Student: The target is a DNA-deoxyinosine glycosylase from Bacillota, a DNA repair enzyme.

Its sequence is: MPEGFPPVADERARVLILGTMPSVRSLEKAEYYGNPNNAFWRILFSLWDRPLPAAYAERTAFVLERRIALWDVLREYERRGSADASIRAPRPNDFAALAARCPRLEAVFFNSRGAARLYERLVRPDPLAALPRTALPSTSPARAMRFEEKRALWLPLREWLEGRVPDGGSGGDRP

The starting minibinder, 63 residues long, is: MLSKEEQLEEVRKKYNSPDFDVLIQYEGWPDEIFKFVLKALAKWLKEEKEEEEKEDDDDDDDN

What site does the binder address?

Tutor: It covers the target's helical stretch from E148 to W160, strand residues including F109 and R133 to L136, and a basic patch around R113 and R143. The binder meets this surface with a loop and its second helix. All the structures and outcomes we discuss are model predictions, and none has been tested by experiment.

Student: The starting design is the current lead. Is Q25→Y, in the binder's loop, likely to strengthen binding?

Tutor: No, it is predicted to be about neutral, so the lead stays. The glutamine only grazes target D173, and the tyrosine only grazes target E159. As the binder shifts, its E52 gains a salt bridge to target R113 while its E51 loses one to target R143. The ring seems to find little surface to bury.

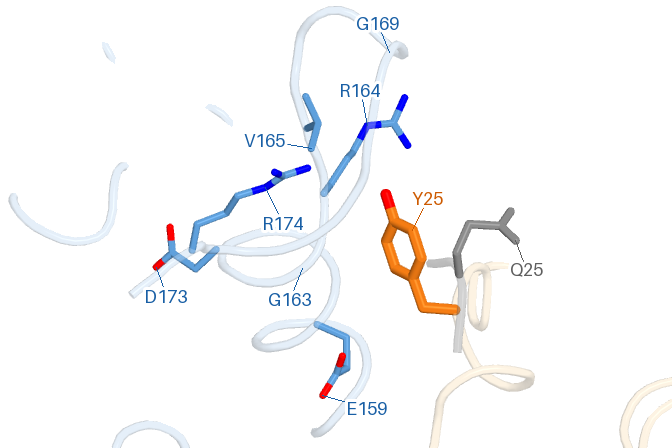
Q25→Y near target E159, V165 and D173, with the old side chain gray, the new one orange and target residues blue. Dashes in these pictures mark polar contacts in a single prediction; a bond that most other predictions lack is treated as absent in the text.

Student: Were the binder to carry L41→M in its second helix, how would it fare?

Tutor: Likely on par with the current lead, which keeps L41. Either side chain rests against target L153, and a shift in pose brings binder W29 against target V165. Similarly sized hydrophobic residues appear interchangeable here.

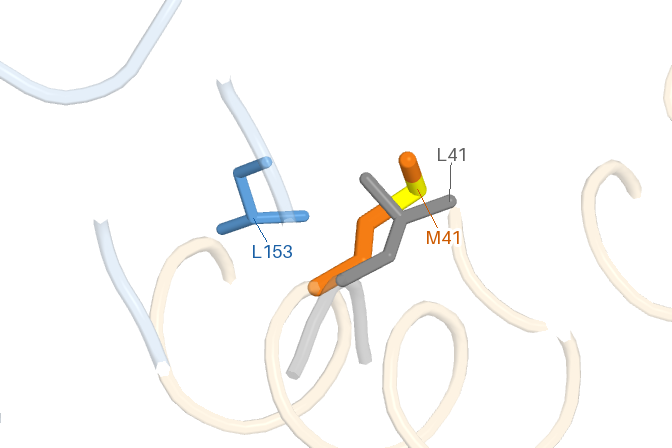
L41→M beside target L153.

Student: Does W44→N, in the same helix, damage binding?

Tutor: It does; predicted binding suffers badly. The tryptophan lies among target R113, A135, L136, P137, M145 and L153, whereas the asparagine variant cannot be placed reliably on the target. A small polar amide presumably cannot fill this largely hydrophobic pocket.

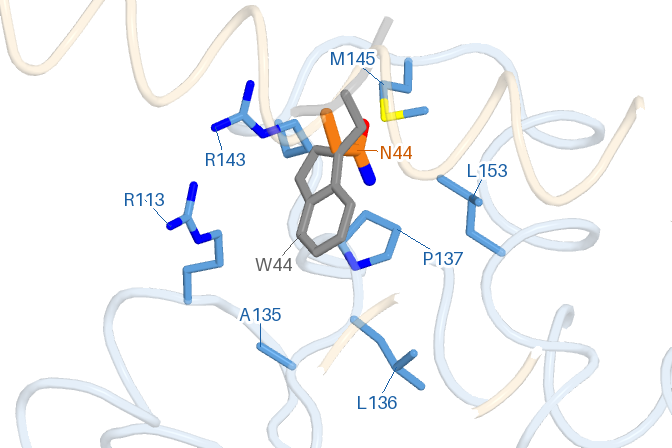
W44→N laid onto the earlier design's pose, among target R113, A135, L136, P137, M145 and L153.

Student: Are Q25→M in the loop and F36→V in the helix likely to strengthen binding together?

Tutor: No, they are predicted to weaken it. M25 gains contact with target W160 and P166, but where F36 lies against target E148, E149 and A152, valine merely brushes A152 and L155. The binder moves, its V37 reaching target L155 and its L23 leaving target F109, P132 and T134. Losing the broad ring may outweigh the gains, though this variant cannot separate the replacements.

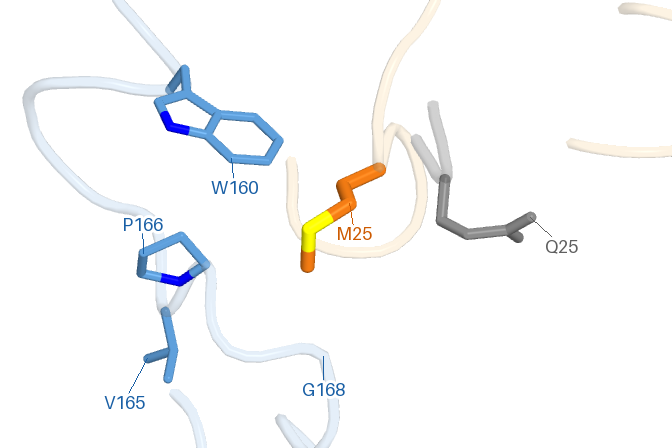
Q25→M near target W160 and P166, with the old binder laid onto the new pose.

Student: How would the binder fare with E48→K in the helix?

Tutor: Likely far worse than the current lead. E48 leans on target R113 and forms a salt bridge with target R143; with lysine, no dependable binding arrangement emerges. A positive charge facing those arginines probably turns attraction into repulsion.

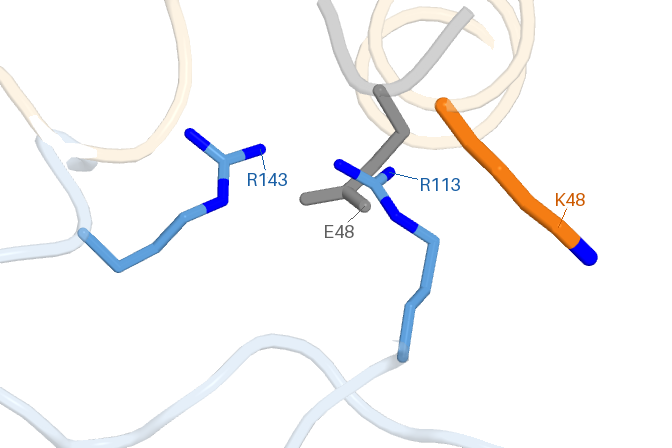
E48→K with target R113 and R143.

Student: Does pairing the helix replacements V37→K and E51→S damage binding?

Tutor: It does, with a large predicted loss. K37 still touches target A152, as valine does, but S51 gives up the salt bridge to target R143. The pose changes, separating binder L23 from target P132 and binder I24 from target P156 and E159. The cost could come from a charge at a hydrophobic contact, the missing bridge, or both.

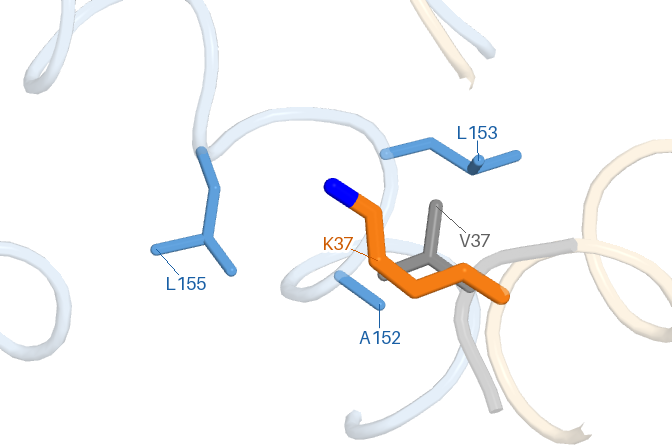
V37→K beside target A152, L153 and L155.

Student: Is L23→N in the loop, with L45→K in the helix, likely to strengthen binding?

Tutor: No, the prediction is roughly neutral, and the lead is unchanged. L23 nestles against target F109, P132, R133, T134 and W160, while asparagine retains only P132. K45 loses the leucine's faint contact with target R113. In the shifted pose, that arginine parts from binder W44 but pairs with binder E52. The contacts don't readily explain why losing so much packing costs so little.

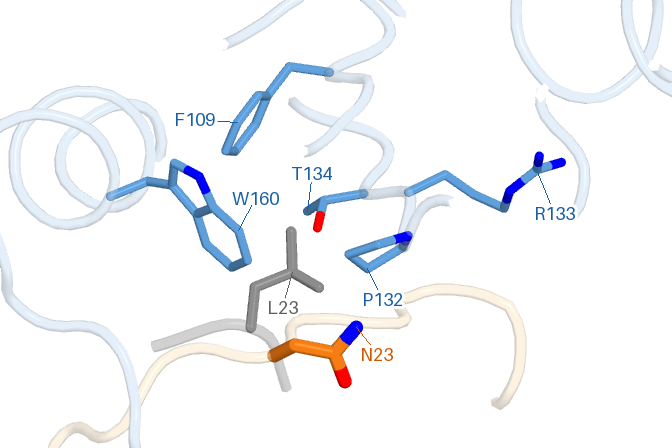
L23→N with target F109, P132, R133, T134 and W160.

Student: Were the helix to carry K43→E, how would the binder fare?

Tutor: Likely much worse than the current lead. K43 lies along target E149 and forms a salt bridge with it, and the glutamate variant has no trustworthy modelled position. Like charges probably repel again, this time on an acidic part of the target.

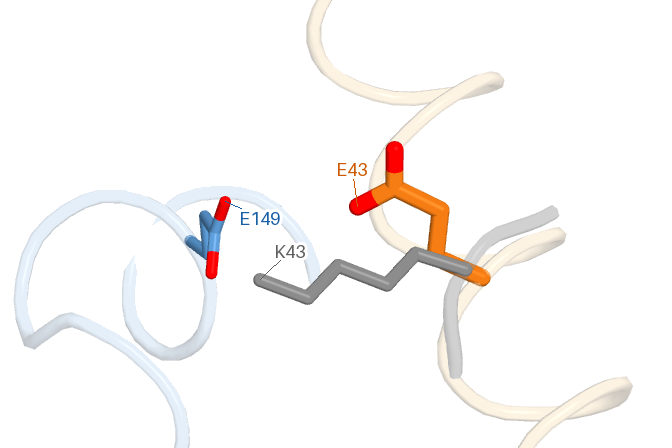
K43→E laid onto the earlier design's pose, beside target E149.

Student: Does Y26→V in the loop damage binding?

Tutor: It doesn't; predicted binding improves, and this variant becomes the current lead. The tyrosine just skims target P156, and valine makes no lasting contact, so the benefit looks indirect. The binder resettles with its F20 against target L136 and its E52 paired with target R113, while its I24 leaves target W160 and its E51 leaves target R143. The smaller residue may let the loop sit more comfortably.

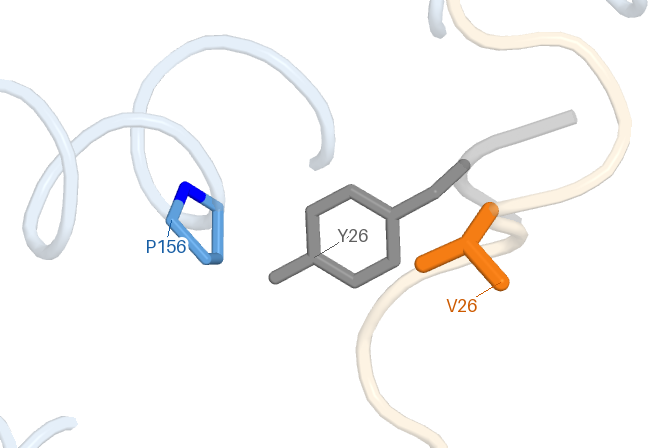
Y26→V near target P156.

Student: With V26 carried forward, is W29→L in the loop likely to strengthen binding?

Tutor: No, it is expected to weaken it. In the current lead, W29 both rests against and hydrogen bonds to target E159. Leucine keeps the contact but lacks the ring NH that can donate such a bond, which may explain the drop. Binder F20 also comes away from target L136.

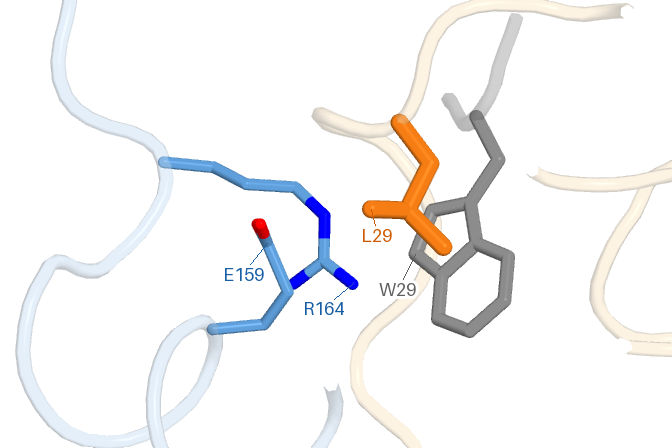
W29→L with target E159 and R164.

Student: How would a variant with I24→V in the loop and A40→L in the helix fare?

Tutor: Likely worse than the current lead. V24 keeps target P156 and adds E159, while L40 meets target E149 and L153 just as alanine does. The pose shifts, and binder D21 gains a backbone hydrogen bond with target R133. However, binder D19 loses its salt bridge to target R113, and binder F20 and F36 lose target L136 and E148, respectively. Leucine's bulk may displace the helix, but neither replacement is tried alone.

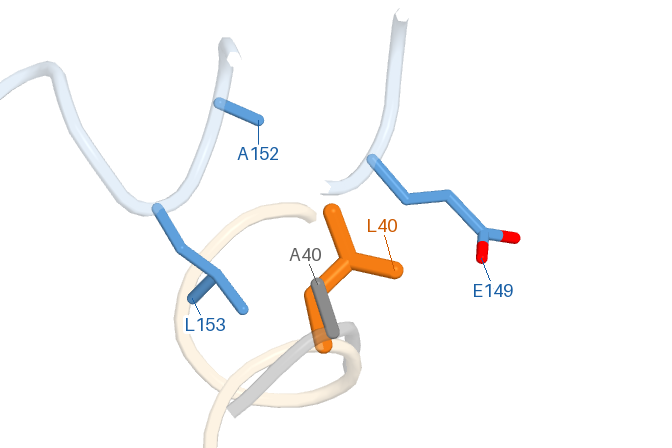
A40→L beside target E149, A152 and L153.

Student: Does combining G28→K and W29→L in the loop damage binding?

Tutor: It does; computed binding falls sharply. G28 has no stable contact, and lysine only brushes target E159 and G163. L29 again lacks the hydrogen bond to target E159, and binder F20 leaves target L136 as the pose moves. The loss exceeds that of W29→L alone, suggesting that lysine adds a cost in this combination.

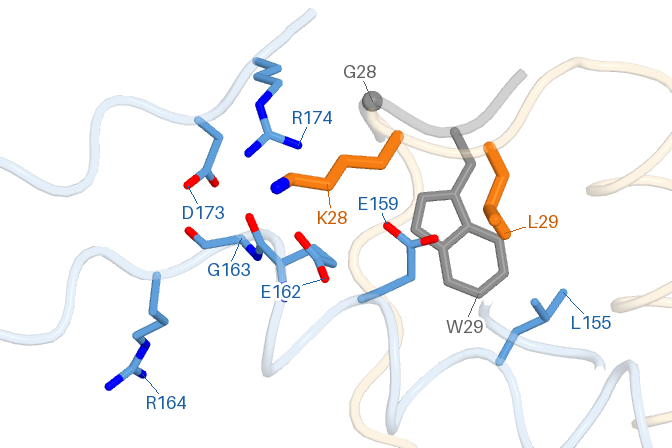
G28→K and W29→L near target E159, G163 and R164.

Student: Is W29→M, with I33→A in the helix, likely to strengthen binding?

Tutor: No, it is predicted to weaken it greatly. Methionine lies against target R164, abandoning the tryptophan's packing and hydrogen bond with target E159. Alanine loses the isoleucine's light touch on target L155. Binder F20 also loses target L136, and binder L23 loses target P132 and R133. This fits a role for W29 in seating the loop, though I33→A may contribute.

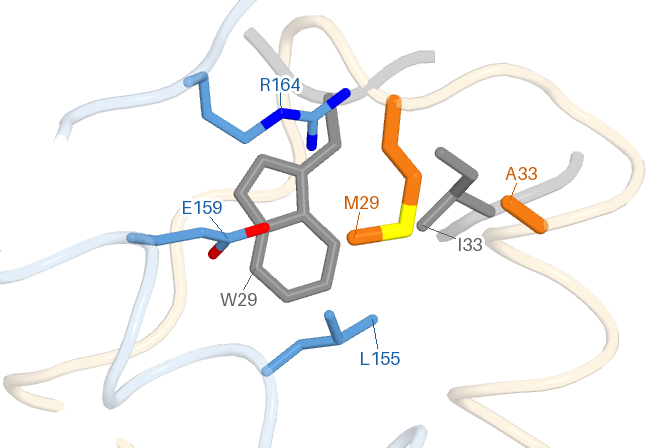
W29→M and I33→A with target L155, E159 and R164.

Student: Were the loop to carry D21→E and G28→K, how would the binder fare?

Tutor: Likely better, and this variant becomes the current lead. D21 is only marginally in contact with target R133 and T134, and neither E21 nor K28 engages the target steadily. The visible gain is a hydrogen bond from the backbone of binder Q25 to target E159, perhaps through a subtle change in loop shape. Neither replacement can take sole credit, but K28 appears acceptable alongside E21 and W29.

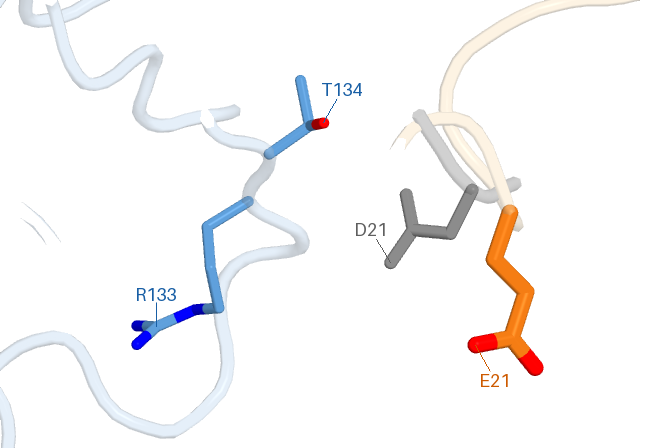
D21→E near target R133 and T134.

Student: With E21 and K28 carried forward too, does W44→V damage binding?

Tutor: It does; predicted binding suffers severely. The tryptophan spans the target pocket around L136, P137, M145 and L153, and with valine no convincing complex emerges. Valine is hydrophobic yet fares poorly, like asparagine, so the ring's size and shape probably matter.

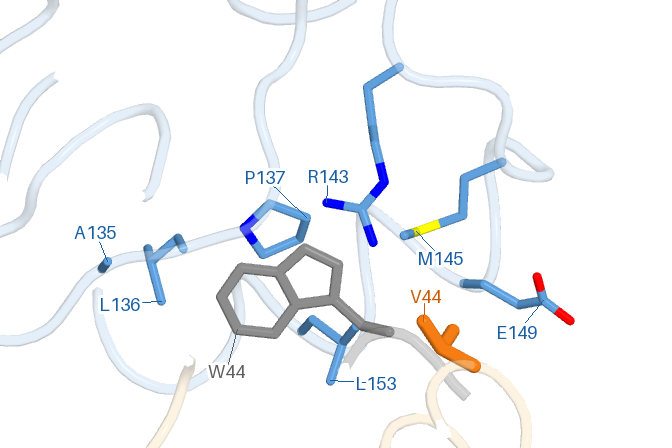
W44→V among target A135, L136, P137, M145 and L153.

Student: Are E21→N in the loop and I33→E in the helix likely to strengthen binding?

Tutor: No, they are predicted to weaken it. N21 makes a glancing contact with target R133, where E21 has none. E33 trades the isoleucine's contact with target V165 for one with L155 and a salt bridge to R158. Binder V22 moves onto target F109, R133 and T134, while binder L23 leaves F109, P132 and R133. The new salt bridge apparently does not offset the other changes.

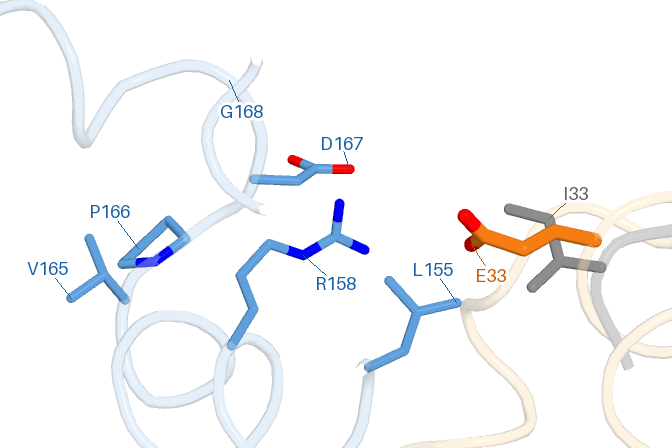
I33→E with target L155, R158 and V165.

Student: Which design is best overall?

Tutor: The one carrying D21→E, Y26→V and G28→K. It is predicted to bind far better than the starting design, and its interface is modelled with confidence.

Its sequence is: MLSKEEQLEEVRKKYNSPDFEVLIQVEKWPDEIFKFVLKALAKWLKEEKEEEEKEDDDDDDDN

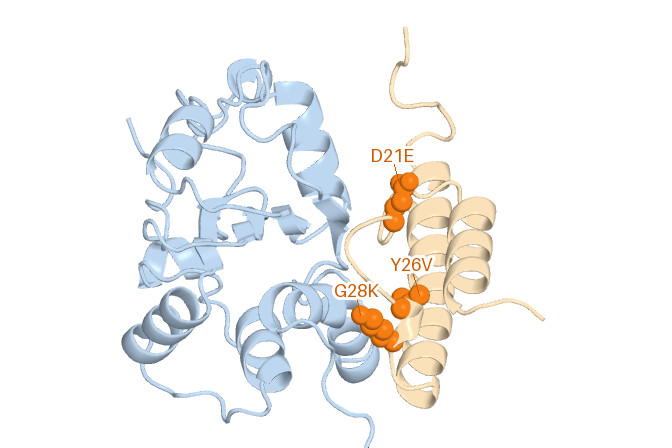
The whole final complex, with the target pale blue, the binder pale orange and the side chains from D21→E, Y26→V and G28→K as orange spheres.

Student: So what does this target want from a binder?

Tutor: The predictions favor a helix with tryptophan at position 44, filling the target pocket around L136, M145 and L153, flanked by matching charges. Binder K43 faces target E149, while binder E47, E48 and E52 face the basic patch of target R143, R113 and R117. Binder F36, V37, A40 and L41 supply a hydrophobic face, with methionine also accepted at 41.

In the binder's loop, they favor W29 and the Q25 backbone hydrogen bonding to target E159, D19 pairing with target R113, and F20 resting on target L136. Binder L23 covers the target's strands, though it appears more replaceable. The gains come from loop positions with little direct contact, probably by changing how their neighbors sit.

The predictions argue against shrinking binder W44, reversing the charge of K43 or E48, or swapping W29 for an aliphatic side chain. More tentatively, since the evidence comes from paired replacements, they favor keeping binder position 36 large, 33 and 37 hydrophobic, 40 small and 51 acidic.